Mutating a minibinder against a Microvirga LysR-type helix-turn-helix protein

The site on this target, an HTH lysR-type domain-containing protein from Microvirga, posed a mixed chemical problem. Arginine and lysine side chains lay among acidic groups, hydroxyls and small hydrophobic residues, so a binder had to cover nonpolar surface without leaving polar groups buried and unpaired. All structures here were computed, and every change in binding was a prediction rather than a measurement.

Target sequence: MNLPDWTTLRIFLAAIECGSVTRASEKCGIAVSAAAKRIQDLETELGVQLLTRGARGVTPTAAGELLARHARTMFAFGARLGEDLRAVNGFKGSAHHDRFFSA

Starting binder, 84 residues: PSEEFKNLKKQIEDAIKKVQALKKNITDDGDDKLYAALDKAALLVVKVEESKASKEDKKELLDLIKEYKKEIKEYKKLIEEARQ

The binder met the target mainly through its second helix. Each mutant was made from the current lead, initially the starting design, and compared with it. Residues belong to the binder unless identified as the target's.

1. D29S, D32K and D39N together were predicted to be strongly deleterious. In the lead, loop residue D29 formed a salt bridge with target R56, and D32 in helix 2 with target R23. D39 hydrogen-bonded to target S20 and T22 and to the backbone of target V21 and T22. The mutant could not be placed reliably on the target, and the loss could not be assigned to any one of the missing carboxylates.

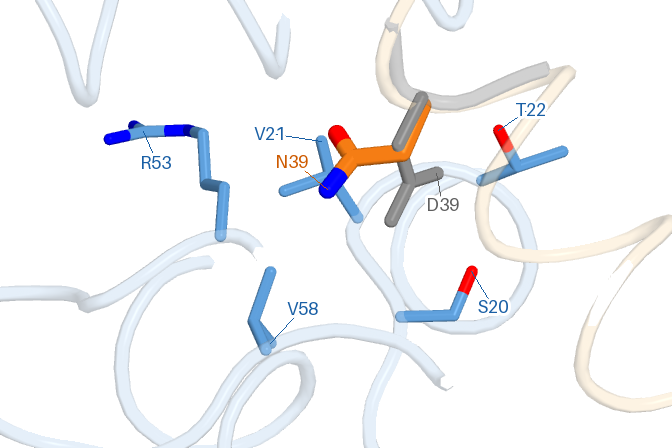
D39N laid onto the lead's pose, with the old side chain in gray, the new one in orange and target S20, V21, T22, R53 and V58 in blue. Throughout, dashed lines are the polar contacts of just the one model drawn; only those that persist from model to model count as bonds in the text.

2. With D31N and E50I, computed binding went down sharply. Both positions lay in helix 2, where D31 had only grazed target R23, while E50 had paired with target K37 close to the like charge of target D41. No dependable complex emerged, though isoleucine would plausibly suit such charged surroundings poorly.

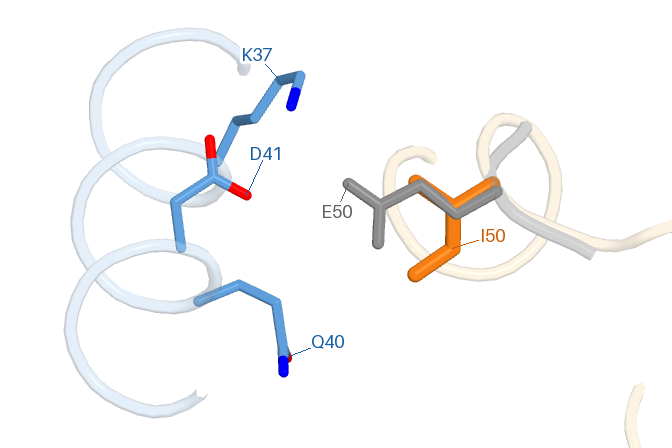
E50I beside target K37, Q40 and D41.

3. D29Q was predicted to be neutral and was not kept. The glutamine gave up the salt bridge to target R56 and found no lasting contact in its place, which suggested that this loop ion pair contributed little.

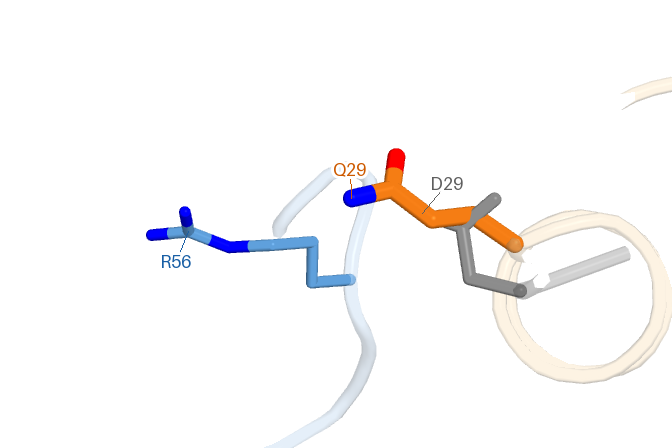
D29Q with target R56.

4. The predicted effect of A36P was negative. Binder A36, in helix 2, had rested against the target loop at A55 and R56. Proline only brushed target G54, A55 and G57, and the bridge from D32 to target R23 disappeared. Proline lacks a backbone amide hydrogen and may have distorted the helix.

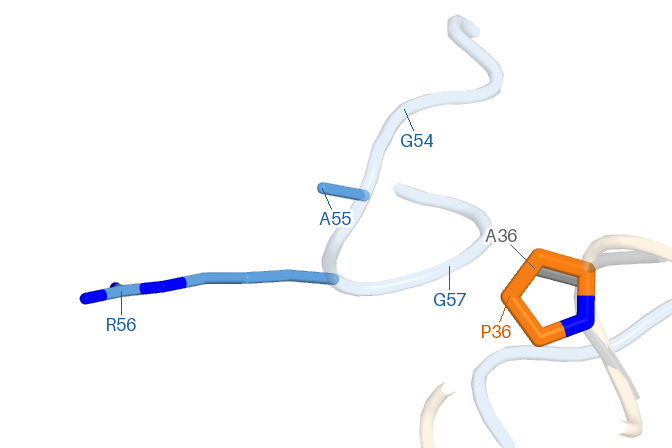
A36P near target G54, A55, R56 and G57.

5. Combining Y35R with L43I had a large negative predicted effect. From helix 2, Y35 had lain against target T22 and R23, and L43 against target R53. The mutant had no trustworthy bound structure. A positive charge beside target R23 and a β-branched side chain at position 43 were both possible causes.

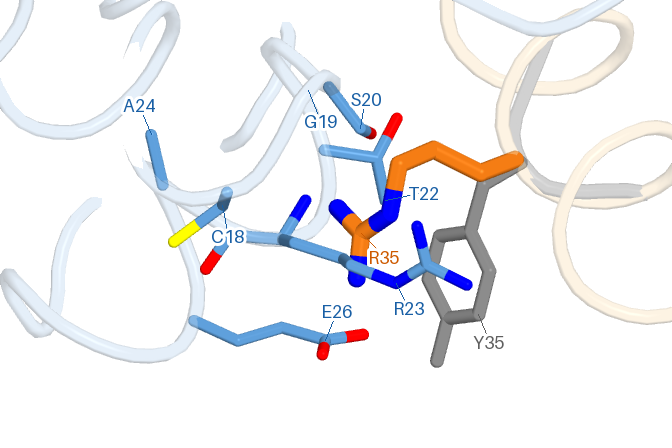
Y35R overlaid on the lead's pose, with target C18, G19, S20, T22, R23, A24 and E26.

6. D32K alone was predicted to be deleterious. The salt bridge with target R23 gave way to a glancing contact with target A55. Lysine was probably unwelcome near target R23 and R56, although the drop was smaller than in mutant 1, implicating the other mutations there as well.

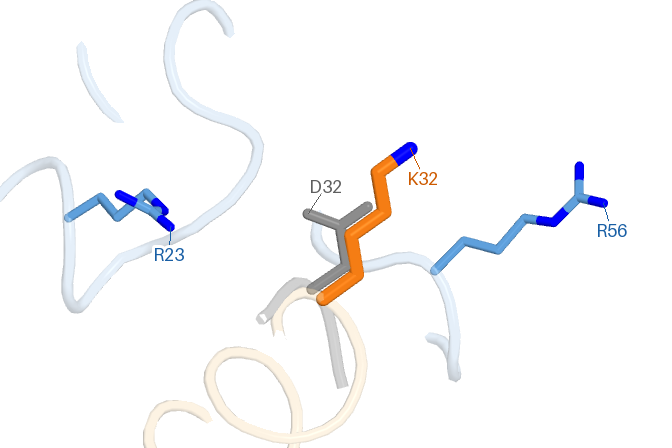
D32K with target R23 and R56.

7. D31N paired with D39E sent computed binding far down, and the mutant's position on the target was uncertain. D31 had made little contact, whereas D39 had been hydrogen-bonded to the target segment from S20 to T22. Glutamate preserved the charge, but its extra methylene may have pushed the carboxylate out of register with those donors.

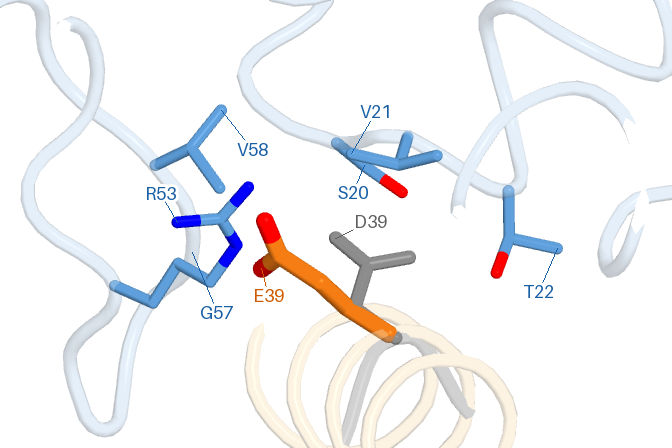
D39E superimposed on the lead's pose, with target S20, V21, T22, R53, G57 and V58.

8. A42L was predicted to be highly deleterious. The alanine methyl group on helix 2 had sat against target V32, and no reliable arrangement was found with leucine. The simplest inference was that the larger side chain had too little room.

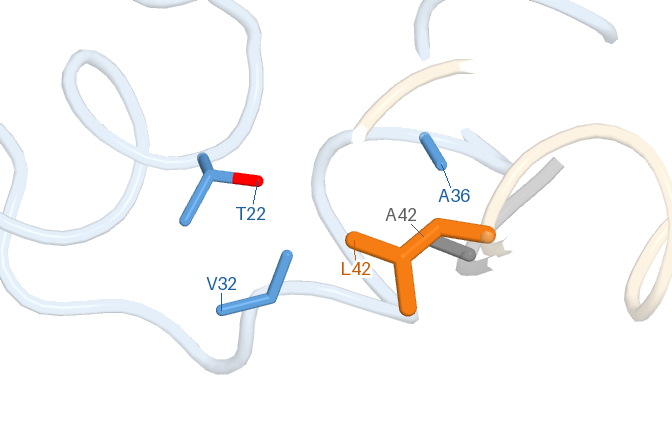
A42L facing target T22, V32 and A36.

9. For V46N, the predicted effect was strongly negative. V46, further along helix 2, had nestled against target A36, K37 and Q40. The mutant could not be positioned with confidence, but an amide would be expected to match the target's alanine and the aliphatic parts of its lysine and glutamine less well than valine did.

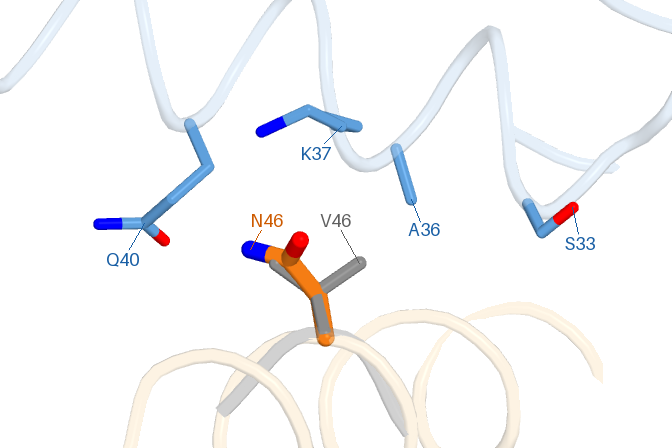
V46N laid onto the lead's pose, with target S33, A36, K37 and Q40.

10. D31N by itself left computed binding about the same, and the lead was retained. Asparagine skimmed target R23 just as aspartate had. This pointed to E50I and D39E as the likely causes of the losses in mutants 2 and 7, although neither was tested alone.

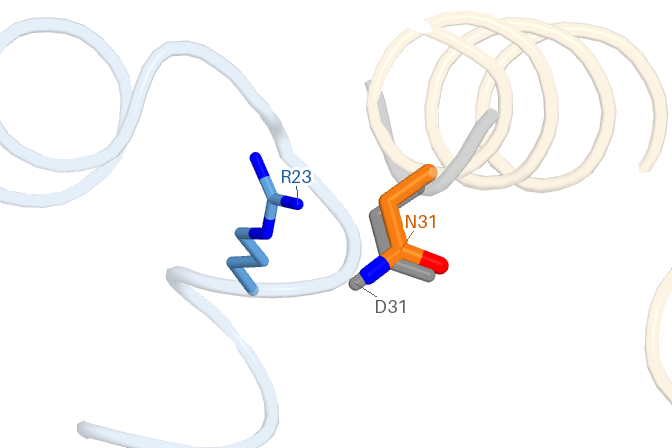
D31N beside target R23.

11. D32I was predicted to be neutral and was not carried forward. Isoleucine exchanged the salt bridge with target R23 for packing against target R56. Set beside D32K, this suggested that the position could do without its negative charge if packing compensated, but tolerated a positive one poorly.

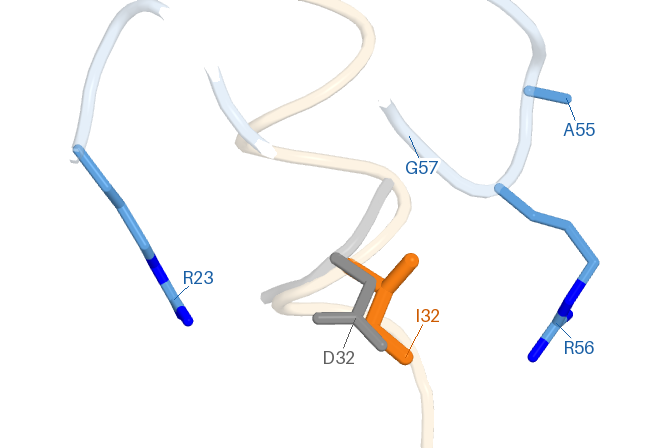
D32I with target R23, A55, R56 and G57.

12. Computed binding fell steeply with D29R and Y35H, and no credible complex was obtained. Arginine put a like charge where D29 had paired with target R56, while histidine offered a smaller, more polar ring where Y35 had covered target T22 and R23. Both mutants lacking Y35 thus fared badly, but each carried another mutation.

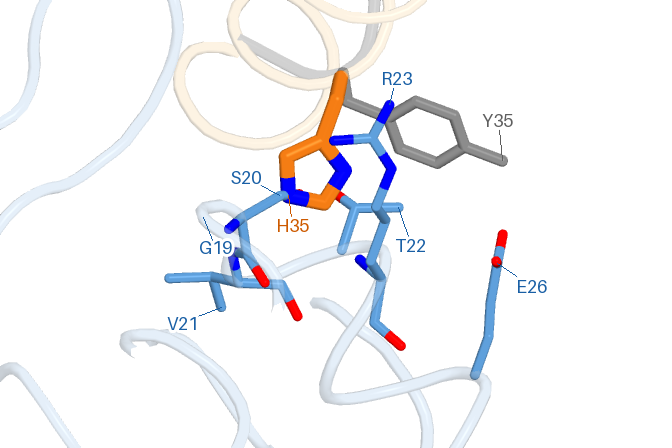
Y35H overlaid on the lead's pose, with target G19, S20, V21, T22, R23 and E26.

13. K33Y was predicted to be beneficial, and this mutant became the current lead. The lysine in helix 2 had scarcely reached target A55, whereas tyrosine lay against both target A55 and R56. Neighbouring D32 also gained packing and a salt bridge with target R56. The ring probably gave the target loop a broader surface to rest on, and removing a positive charge near the arginine may also have helped.

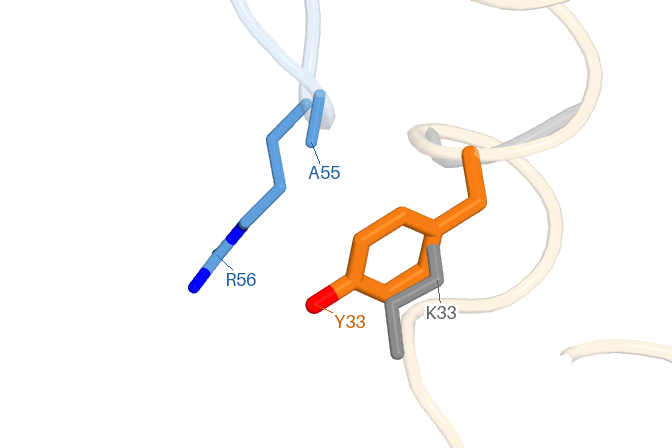
K33Y next to target A55 and R56.

14. With D31L and L43F, computed binding went up, and both mutations entered the current lead. L31 remained at the fringe of target R23. F43 kept the leucine's contact with target R53 and extended to target V21, A36 and I39. Elsewhere, Y33 gained a hydrogen bond to target R56 as D32 lost its salt bridge to that residue. Fuller coverage of the hydrophobic patch by phenylalanine was the likelier explanation, though the mutations were not tested separately.

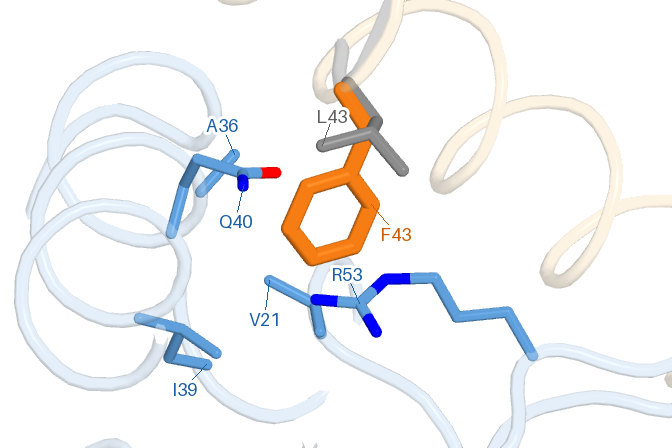
L43F among target V21, A36, I39, Q40 and R53.

15. N7E had no appreciable predicted effect and was set aside. The position lay in helix 1, where neither asparagine nor glutamate made a persistent contact with the target.

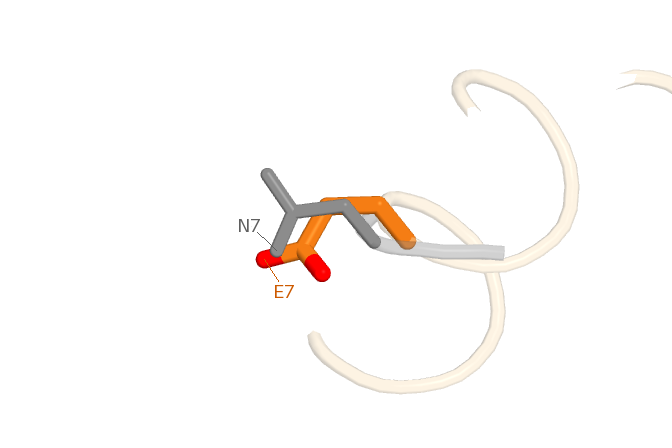
N7E, with no target residue close enough to be drawn.

16. Q20E was predicted to be neutral, leaving the lead unchanged. This helix 1 position had no stable contact with the target before or after. The bridge between D32 and target R23 was lost without evident cost, in keeping with the result for D32I.

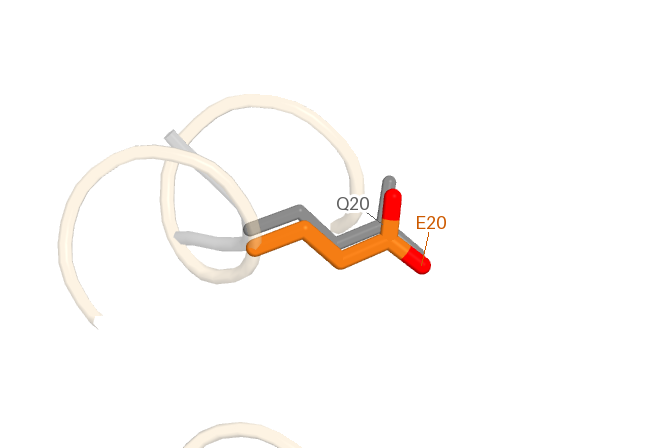
Q20E, with no target residue within drawing range.

17. After E50D, computed binding stayed roughly level, and the mutation was not adopted. The shorter side chain lost the salt bridge to target K37 and remained near target D41. That bridge therefore seemed dispensable, and the loss in mutant 2 may have reflected the replacement of an acid by a hydrophobic group more than a broken ion pair.

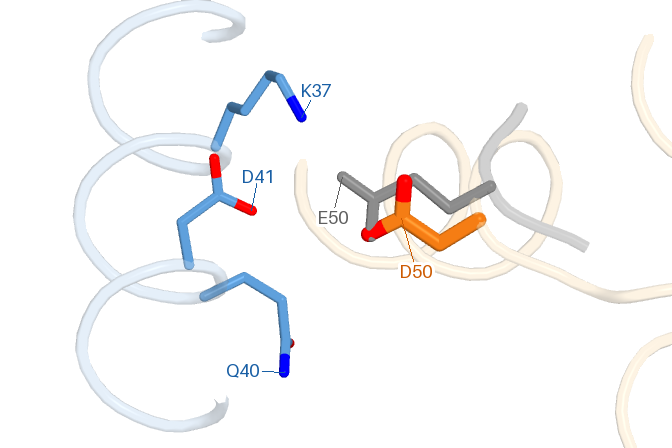
E50D with target K37, Q40 and D41.

18. The predicted effect of Q20E, L31D and E50D together was positive, making this mutant the current lead. E20 still had no regular target contact, and the restored D31 only grazed target R23, as leucine had. D50 stayed near target D41 and this time kept the salt bridge with target K37. The contacts did not explain the gain. Added negative charge may have suited the basic site, but Q20E and E50D had each been neutral alone, and L31D was not isolated.

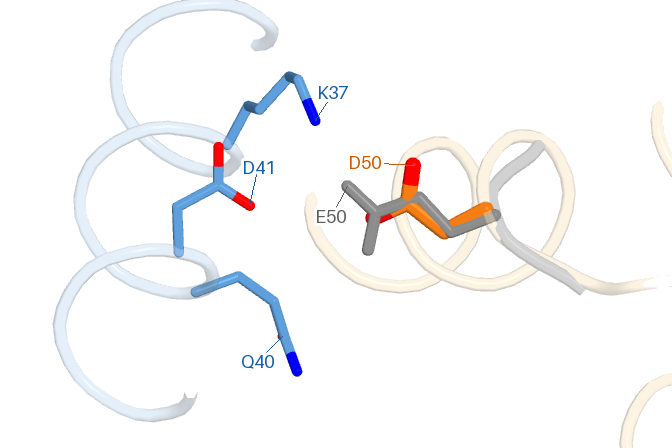
E50D in the combined mutant, beside target K37, Q40 and D41.

19. A36P with V46I was predicted to be severely deleterious. Proline contacted target A55, R56 and G57, where alanine had met only R56, and I46 kept the valine's partners, target A36, K37 and Q40. Packing was lost elsewhere, between D32 and target R56, Y33 and target A55, and A42 and target V32. This suggested a shifted helix, consistent with the earlier proline result, although the bulkier isoleucine may have contributed.

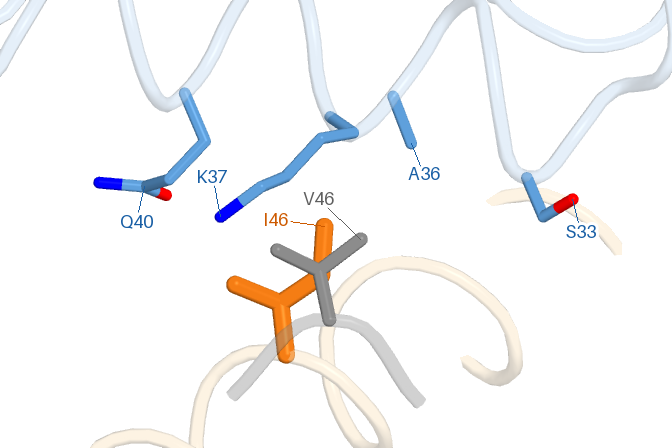
V46I facing target S33, A36, K37 and Q40.

The best design overall was mutant 18, which carried Q20E, K33Y, L43F and E50D relative to the start. Its predicted binding was far better than that of the starting design, and its interface was modelled with confidence.

Final binder: PSEEFKNLKKQIEDAIKKVEALKKNITDDGDDYLYAALDKAAFLVVKVEDSKASKEDKKELLDLIKEYKKEIKEYKKLIEEARQ

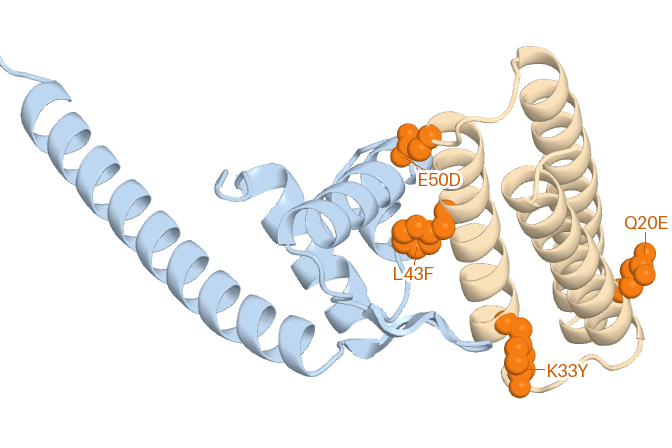
The final complex, with the target in pale blue, the binder in pale orange and the side chains that differ from the start as orange spheres.

The predictions favored an interface carried by helix 2, with closely fitted side chains at its centre: aspartate at 39 for the hydroxyls and backbone of target S20 to T22, a small alanine at 42 against target V32, and a nonpolar valine at 46 against target A36, K37 and Q40. Around these they favored aromatic rings, with Y33 on target A55 and R56, Y35 on target T22 and R23, and F43 on target V21, A36, I39 and R53. Of these rings, only Y33 was supported by a single mutation. Binder A36 and L38 added packing against target R56 and T22 respectively, though L38 was never varied.

The edges were more forgiving. Position 32 accepted aspartate or isoleucine, position 50 accepted either acid, and individual salt bridges could be lost at little predicted cost. The predictions disfavored lysine at 32, proline at 36, a bulky leucine at 42 and a polar amide at 46. On the less direct evidence of combined mutations, they also argued against replacing Y35 or D39, or making position 50 hydrophobic.